The target is a DUF370 domain-containing protein from a Clostridiaceae bacterium.

Target sequence: MAMYVNIGADIVMSAKNIIGVFDLDLLSAESVQPTNLKLLKMYEDSGFLHIIGDKIPRMAVLTLTGVWLSPLSPETLRQRLEKS

Starting antibody Fv, numbered sequentially along each chain: VH: EVQLQESGPSLVKPSQTLSLTCSVTGDSITSTYWSWIRKFPGNKLEYMGYIDYDGITYYHPSLKSRISITRDTSKNQHYLQLSSVTTEDTATYYCANGGFDYWGEGTLVTVSA VL: DIVLTQSPATLSVTPGDSVSLSCRASQSVRVFFHWYQQKSHESPRLLIKYTSLLMSGIPSRFSGSGSGTDFTLSINSVETEDFGMYFCQQSLTLPKTFGGGTKLEIK

Co-folded model of the target and the binder:
């Protein structure tokens, strides 16, 4: 496992800070739940919702420092996290 | 309850620097990030930028050469400076929190010779 | 920049009517889409966050729907206090952008 990982747009963080990876297309799909929207607002209100880069995000990365909206695909990040 | 209040001069001459203060009560400015938005005549809203809890800023690309957002945590205030203003900068200026659920009352700034 | 296009520009209604305001984004903004009300001489007021999340203190006659590029704010049985400007806004990409507004006015 890499000690540090690029989560997109040259943002690098410790891999052990990453809690989860979510596909943003699923957030806009028919299955969007009110709880998920409230969580997004809670992170935004606290200053812990981060938009990285100027490209349209594809994933949300849940970390110890907040939620990061990244143009990388979830699959790409999961593969980076699984390397040793 | 969080309250925001803009203050500063209402009239600024072309080529001068527009300087505004946002005073925040009911919460610490280090609890979230804070934004400046302006509304032009004709109801066009423009997001100008933010300053986050660590002091990191973002500026709208069209303003990047002229804008500065700063803060004073001991006064619980954040500040907008916009240099080299023209009549096209005439607008009502608002401060708001990061999620835009709290807005100041707005202050009209007119740029006129 | 993501351009938001609101329609109609003006909507004239009688109190009690139900209305829908439309906003279209030039690119998908997923669920990162929000609605504001602004009455004369007042600051914008957040009504709907993240497409459909009704803010505390906002009457239940307001609702939001849509996905991706096409979004709707619905007001069921307009009251006299609802007249004013309505703006849409996206927060998926920087810079955050607003629509040009829809004026809701009494017929």
């Amino acid at each position: 496992m890499a000690m540090y990982v690029n989560i997109g747009a040259d943002i690098v963080m410790s891999a052990k800070n990453i809690i989860g990876v979510f596909d943003l297309d699923l957030l806009s799909a028919e299955s969007v739940q009110p709880t998920n929207l409230k969580l997004l607002k809670m992170y935004e209100d606290s200053g812990f919702l981060h938009i990285i880069g100027d490209k349209i995000p594809r994933m949300a990365v849940l970390t110890l420092t907040g939620v990061w909206l990244s143009p990388l695909s979830p699959e790409t990040l999961r593969q980076r996290l699984e390397k040793s | 309850e969080v309250q925001l209040q803009e203050s500063g001069p209402s009239l600024v001459k072309p080529s001068q620097t527009l300087s505004l203060t946002c005073s925040v009560t009911g919460d610490s400015i280090t609890s979230t990030y804070w934004s400046w938005i302006r509304k032009f005549p004709g109801n066009k809203l423009e997001y100008m930028g933010y300053i986050d809890y660590d002091g990191i800023t973002y500026y709208h690309p069209s303003l990047k050469s002229r804008i500065s957002i700063t803060r004073d945590t001991s006064k619980n205030q954040h500040y907008l400076q916009l240099s080299s203003v023209t009549t096209e900068d005439t607008a009502t200026y608002y401060c708001a929190n990061g999620g835009f659920d709290y807005w100041g009352e707005g202050t009209l700034v007119t740029v006129s010779a | 920049d993501i351009v938001l296009t609101q329609s109609p520009a003006t909507l004239s209604v009688t109190p009690g009517d139900s209305v829908s305001l439309s906003c279209r984004a030039s690119q998908s903004v997923r669920v990162f889409f929000h609605w504001y009300q602004q009455k004369s001489h007042e600051s914008p007021r957040l009504l709907i966050k993240y497409t459909s999340l009704l803010m505390s203190g906002i009457p239940s006659r307001f609702s939001g729907s849509g996905s991706g590029t096409d979004f709707t704010l619905s007001i069921n049985s307009v009251e006299t206090e609802d007249f004013g400007m309505y703006f849409c806004q996206q927060s998926l990409t920087l810079p955050k952008t607003f629509g040009g507004g829809t004026k809701l006015e009494i017929k």

Every structure here, and every gain, loss or tie, is estimated by computation rather than measured.

What happens when heavy-chain S31N and light-chain L53V enter the starting baseline? The variant is a far poorer predicted binder. Light-chain Leu53, in CDR-L2, lies against the target's helical Leu37, Lys38 and Lys41, while heavy-chain Ser31 only grazes the target. The shorter valine may not reach that helix, but there is no reliable model of the complex to check.

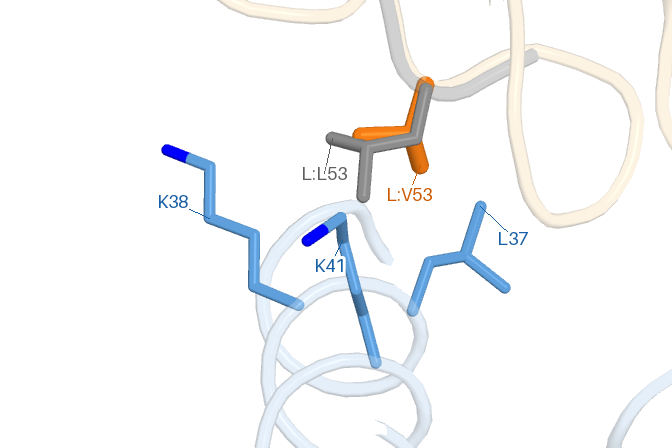
Light-chain L53V laid onto the earlier pose beside target Leu37, Lys38 and Lys41, with the old side chain gray, the new one orange and the target blue. Here and below, any dashes link polar atoms that lie close in one sampled model; some don't hold up in repeat predictions, and the text doesn't count them.

How do heavy-chain G98I and G99N fare in CDR-H3? They give a much poorer predicted binder. Both baseline glycines sit at the edge of the target's Glu44. The variant has no dependable pose, though larger side chains could crowd the loop or restrict its backbone.

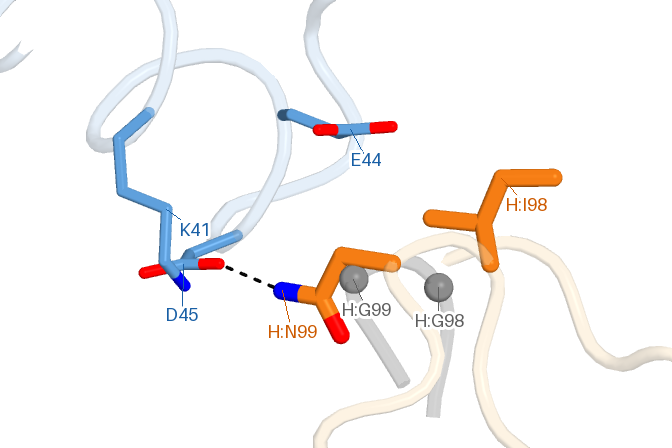
Heavy-chain G98I and G99N with target Lys41, Glu44 and Asp45.

What about light-chain F32W with L53D? This is a far poorer predicted binder, and its placement is uncertain. Light-chain Phe32, in CDR-L1, normally rests on the target's Leu40 and Leu69. Tryptophan may be too bulky there, and aspartate gives up the greasy surface of Leu53. Either could be responsible.

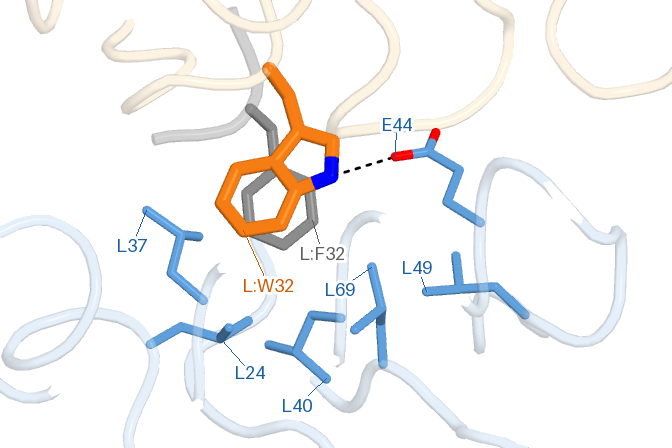
Light-chain F32W among target Leu24, Leu37, Leu40 and Leu69.

Where do light-chain S52F and L53Y leave the design? It becomes a poorer predicted binder. Light-chain Ser52 only skims the target's Leu37, next to the packed Leu53. Adjacent aromatic rings might overfill this space, although no trustworthy pose shows it.

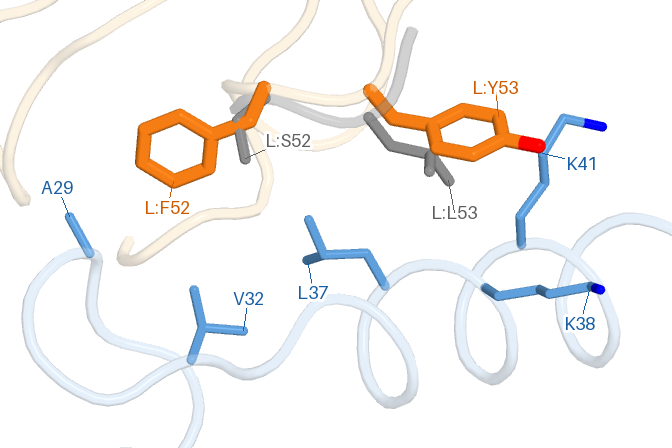
Light-chain S52F and L53Y near target Leu37, Lys38 and Lys41.

What comes of heavy-chain T32R and G98L? The result is a poorer predicted binder. Heavy-chain Thr32, in CDR-H1, hydrogen-bonds to the backbone of the target's Asp45 and Gly47, and arginine keeps only the Asp45 bond. Heavy-chain Leu98 gains no real contact, and heavy-chain Tyr53 leaves the target's Phe48. The extra bulk appears to add no grip.

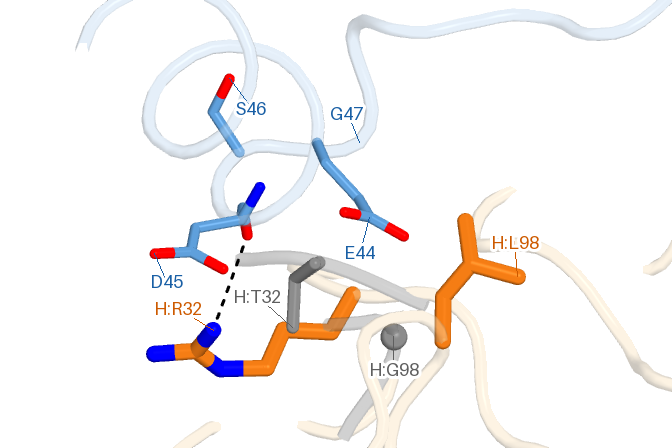
Heavy-chain T32R and G98L beside target Glu44, Asp45, Ser46 and Gly47.

How does heavy-chain G99W combine with light-chain L53G and L92F? A far poorer predicted binder emerges, without a credible pose. The mutations put a large ring near the target's Glu44, remove the light-chain Leu53 side chain, and enlarge the CDR-L3 residue resting on the target's Pro57. Their effects cannot be separated.

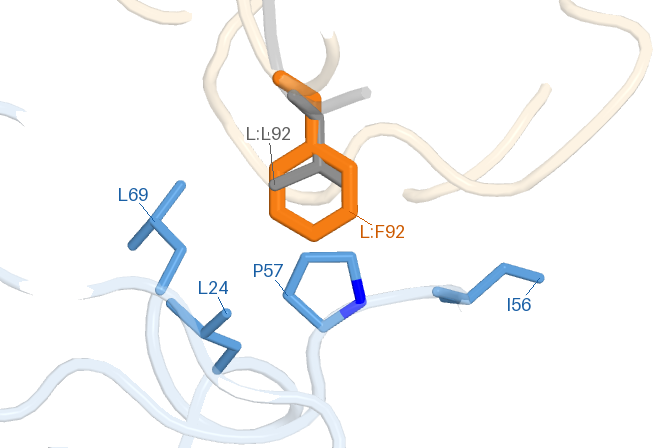
Light-chain L92F with target Leu24, Ile56, Pro57 and Leu69.

And light-chain S28T with L92I? This pair makes a better predicted binder and becomes the baseline. Light-chain Ile92 keeps leucine's contact with the target's Pro57 and adds Ile56. Light-chain Thr28 now brushes Ile56 too, and light-chain Thr93 meets the target's Asp54. The branched side chains plausibly fit this hydrophobic stretch of loop more closely.

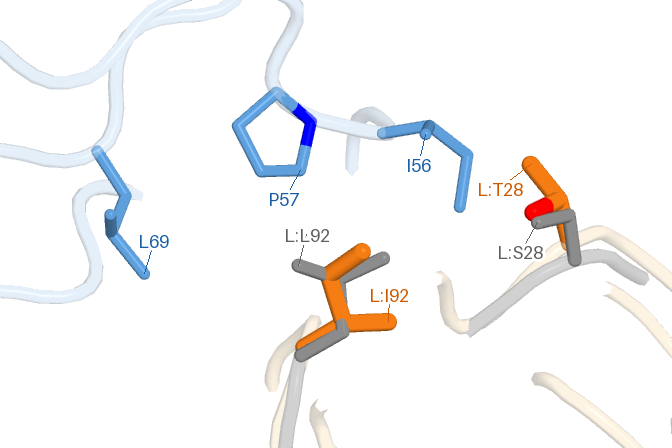
Light-chain S28T and L92I near target Ile56 and Pro57.

What do heavy-chain S31F and light-chain V31T do? They yield a poorer predicted binder. Heavy-chain Phe31 gains a backbone hydrogen bond with the target's Gly47, but light-chain Thr31 trades valine's contact with the target's Leu37 for its Ser31 and Val32. Losing hydrophobic cover on Leu37 may outweigh the new bond.

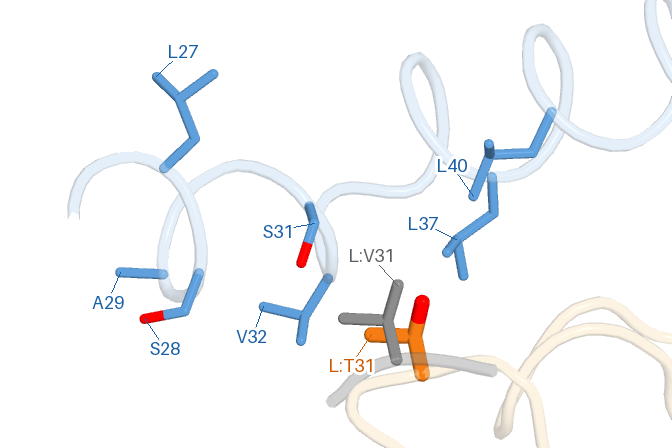
Light-chain V31T with target Ser31, Val32 and Leu37.

What follows from heavy-chain S31K with light-chain S91V and I92L? The design is a much poorer predicted binder and cannot be placed with confidence. Light-chain Leu92 undoes a recent mutation but was tolerated at the start. Suspicion therefore leans toward the lysine near the target's Ser46 or the valine near its Ile51, both replacing small serines.

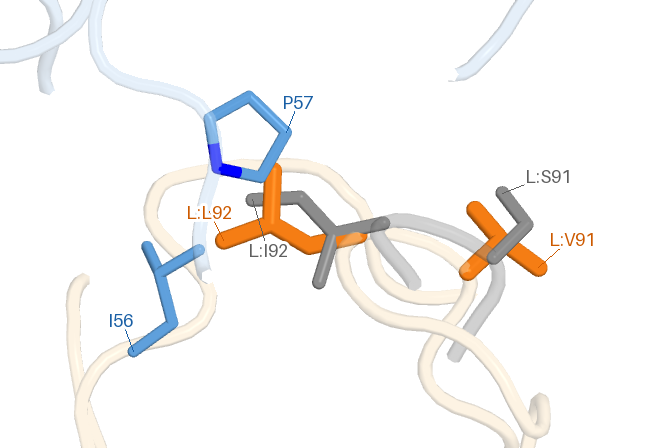
Light-chain S91V and I92L with target Ile56 and Pro57.

How do heavy-chain D52Y and G98S compare with the baseline? The variant is a better predicted binder, so both carry forward. In CDR-H2, heavy-chain Asp52 has no lasting contact, whereas tyrosine lies against the target's His50 and hydrogen-bonds to it and to the Gly47 backbone. Heavy-chain Ser98 bonds to the target's Glu44 backbone. A long ring and a compact serine seem to put hydroxyls within reach of these partners.

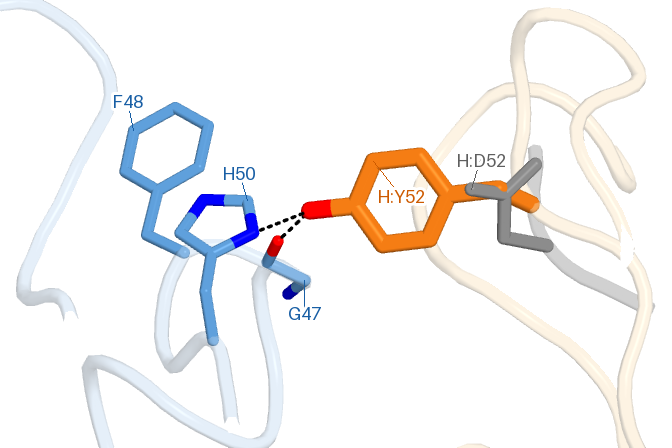
Heavy-chain D52Y beside target Gly47, Phe48 and His50.

What is the effect of light-chain F32S, K49R and M55W? Together they make a far poorer predicted binder. Light-chain Arg49, in the framework, keeps lysine's salt bridge to the target's Glu44 and adds Asp45, while Trp55 still touches the target's Lys41. But light-chain Ser32 abandons the target's Leu40 and Leu69, and heavy-chain Asp101 loses its salt bridge to Lys41. The added charge pairing apparently cannot replace those contacts.

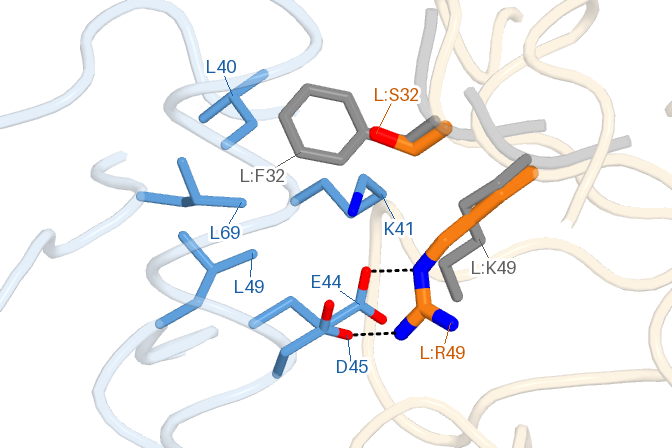
Light-chain F32S and K49R with target Leu40, Glu44, Asp45 and Leu69.

How about heavy-chain Y33H with light-chain Q27I and L53D? This combination is a far poorer predicted binder, despite new contacts. Heavy-chain His33 bonds to the target's Gly47 backbone, and light-chain Ile27 settles on its Ile56. Light-chain Asp53 pairs with the target's Lys41 but gives up leucine's packing on the helix, a likely cost. Heavy-chain Asp101 loses Lys41, and several heavy-chain hydrogen bonds shift.

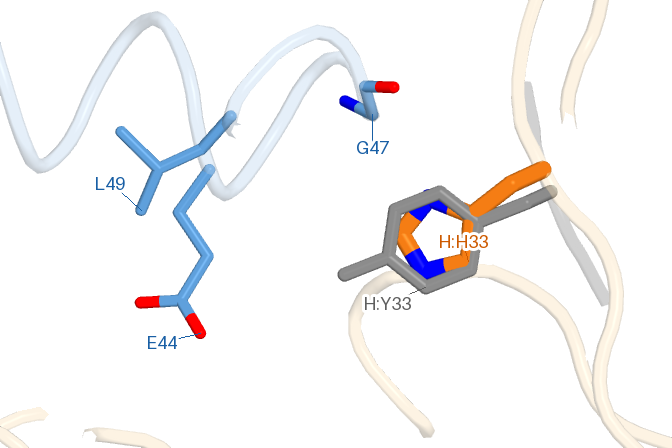
Heavy-chain Y33H near target Glu44, Gly47 and Leu49.

What do light-chain Y50K and L53Y bring? They produce a much poorer predicted binder with no reliable pose. Light-chain Tyr50, in CDR-L2, covers the target's Leu37, Leu40 and Lys41 and hydrogen-bonds to Glu44. Lysine could pair with Glu44 but lacks the ring's broad face, and the neighboring Leu53 is lost as well.

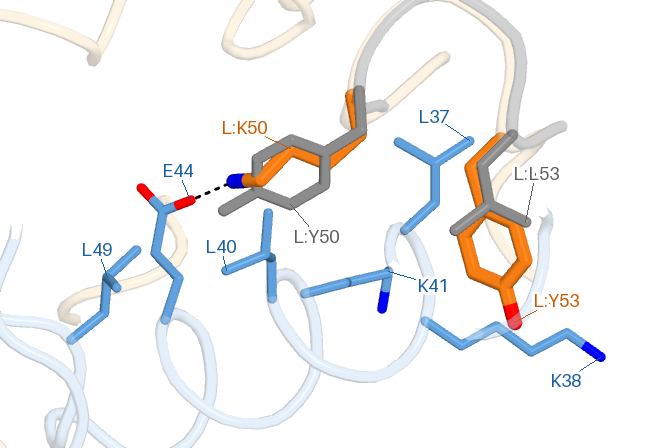
Light-chain Y50K and L53Y with target Leu37, Leu40, Lys41 and Glu44.

What becomes of a design with light-chain T28L, F32V and S52P? It is a far poorer predicted binder. Light-chain Pro52 gains contact with the target's Leu37 and Leu28 still grazes its Ile56, but Val32 no longer reaches Leu40 or Leu69. As with serine at light-chain 32, heavy-chain Asp101 loses its salt bridge and light-chain Arg30 its bond to the target's Leu24 backbone. Hydrophobicity without reach seems insufficient.

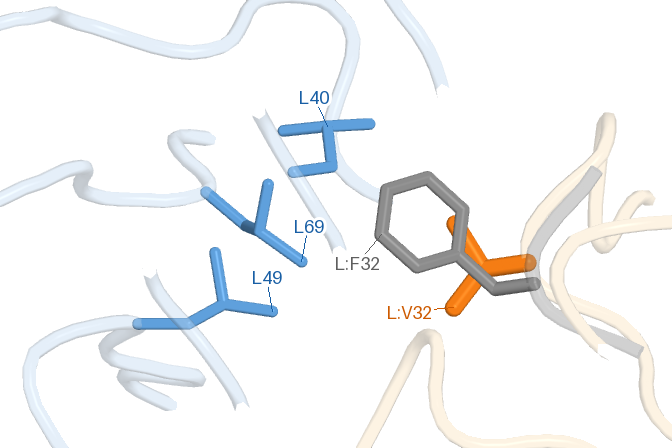
Light-chain F32V with target Leu40, Leu49 and Leu69.

How does heavy-chain I29V work with light-chain M55E and S91G? The trio gives a better predicted binder, the new baseline. Light-chain Glu55, in CDR-L2, turns methionine's packing on the target's Lys41 into a salt bridge, while heavy-chain Asp101 relinquishes its own. Heavy-chain Tyr33 gains a hydrogen bond to the target's His50, though heavy-chain Thr32 and Ser98 lose bonds to the target's backbone. Heavy-chain Val29 and light-chain Gly91 make little or no contact, so glutamate is the likeliest contributor, but it is not tested alone.

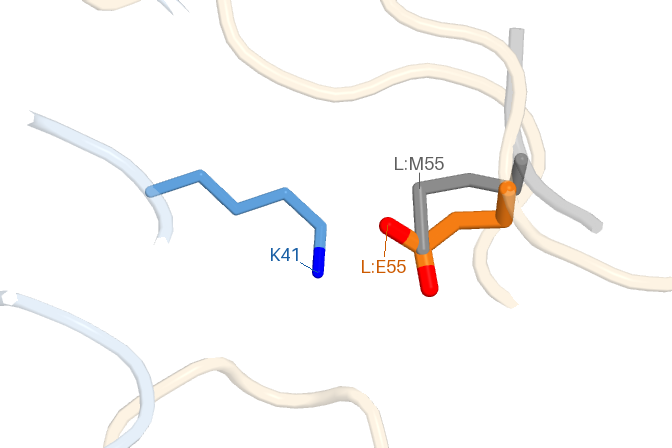
Light-chain M55E beside target Lys41.

What about heavy-chain S31T and light-chain F32Y? The variant is about as good a predicted binder, and the baseline stays. Heavy-chain Thr31 touches the target's Phe48 as serine does. Light-chain Tyr32 holds the target's Leu40 and Leu69 but not Leu24, suggesting that a similar ring preserves the essential packing.

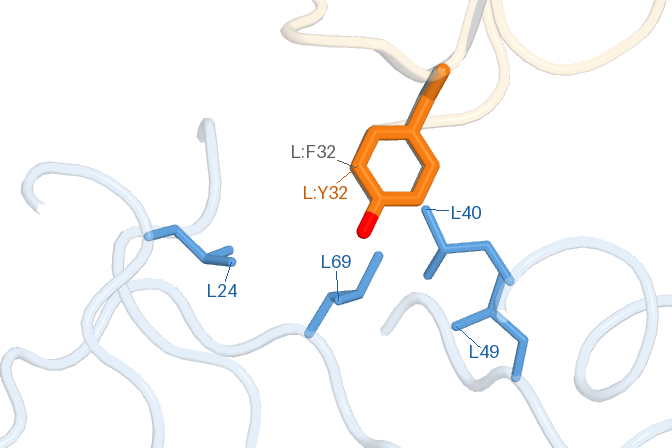
Light-chain F32Y among target Leu24, Leu40, Leu49 and Leu69.

What results from heavy-chain T32P and S98D with light-chain E55D? The design is a far poorer predicted binder. Heavy-chain Pro32 nestles against the target's Ser46 and Gly47, but heavy-chain Asp98 brings negative charge close to its Glu44. Light-chain Asp55, shorter than glutamate, loses the Lys41 salt bridge. Repulsion and lost reach probably both matter.

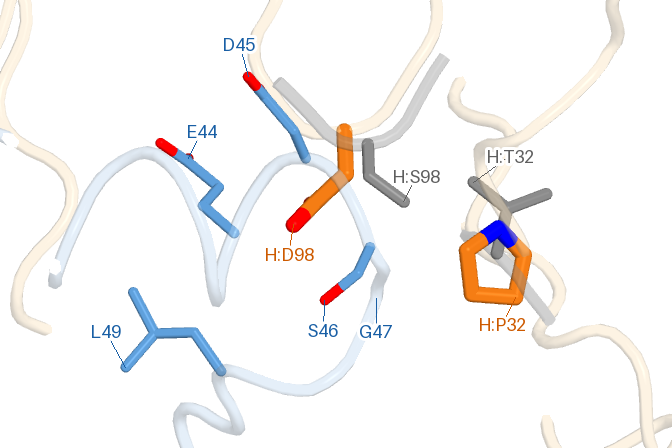
Heavy-chain T32P and S98D near target Glu44, Asp45, Ser46 and Gly47.

Which design comes out on top? The baseline carrying heavy-chain I29V, D52Y and G98S and light-chain S28T, M55E, S91G and L92I is a far better predicted binder than the start, with a confidently modelled interface.

Its sequence: VH: EVQLQESGPSLVKPSQTLSLTCSVTGDSVTSTYWSWIRKFPGNKLEYMGYIYYDGITYYHPSLKSRISITRDTSKNQHYLQLSSVTTEDTATYYCANSGFDYWGEGTLVTVSA VL: DIVLTQSPATLSVTPGDSVSLSCRASQTVRVFFHWYQQKSHESPRLLIKYTSLLESGIPSRFSGSGSGTDFTLSINSVETEDFGMYFCQQGITLPKTFGGGTKLEIK

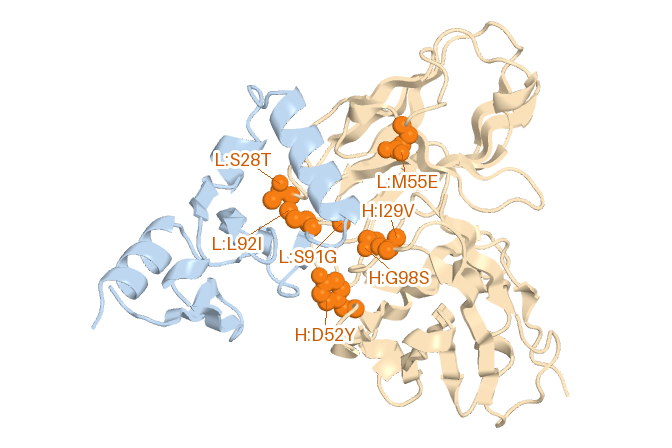
The whole final complex, target pale blue and binder pale orange, with side chains that differ from the start as orange spheres.

So what does this target want from a binder? Although the mutations all came in groups, the predictions favor hydrophobic cover for the target's Leu37, Leu40 and Leu69, supplied by light-chain Val31, Tyr50, Leu53 and phenylalanine or tyrosine at 32. They favor opposite charges that can reach their partners: light-chain Glu55 for the target's Lys41, Lys49 for its Glu44, and Arg30 for its Asp25. Light-chain Ile92 and its neighbors suit the target's Ile56 and Pro57, while heavy-chain Tyr33 and Tyr52 offer rings and hydroxyls around its Gly47 and His50.

The predictions argue against shrinking light-chain Phe32, replacing light-chain Tyr50 or Leu53, shortening light-chain Glu55, adding bulk at heavy-chain 98 and 99, or placing an acid beside the target's Glu44.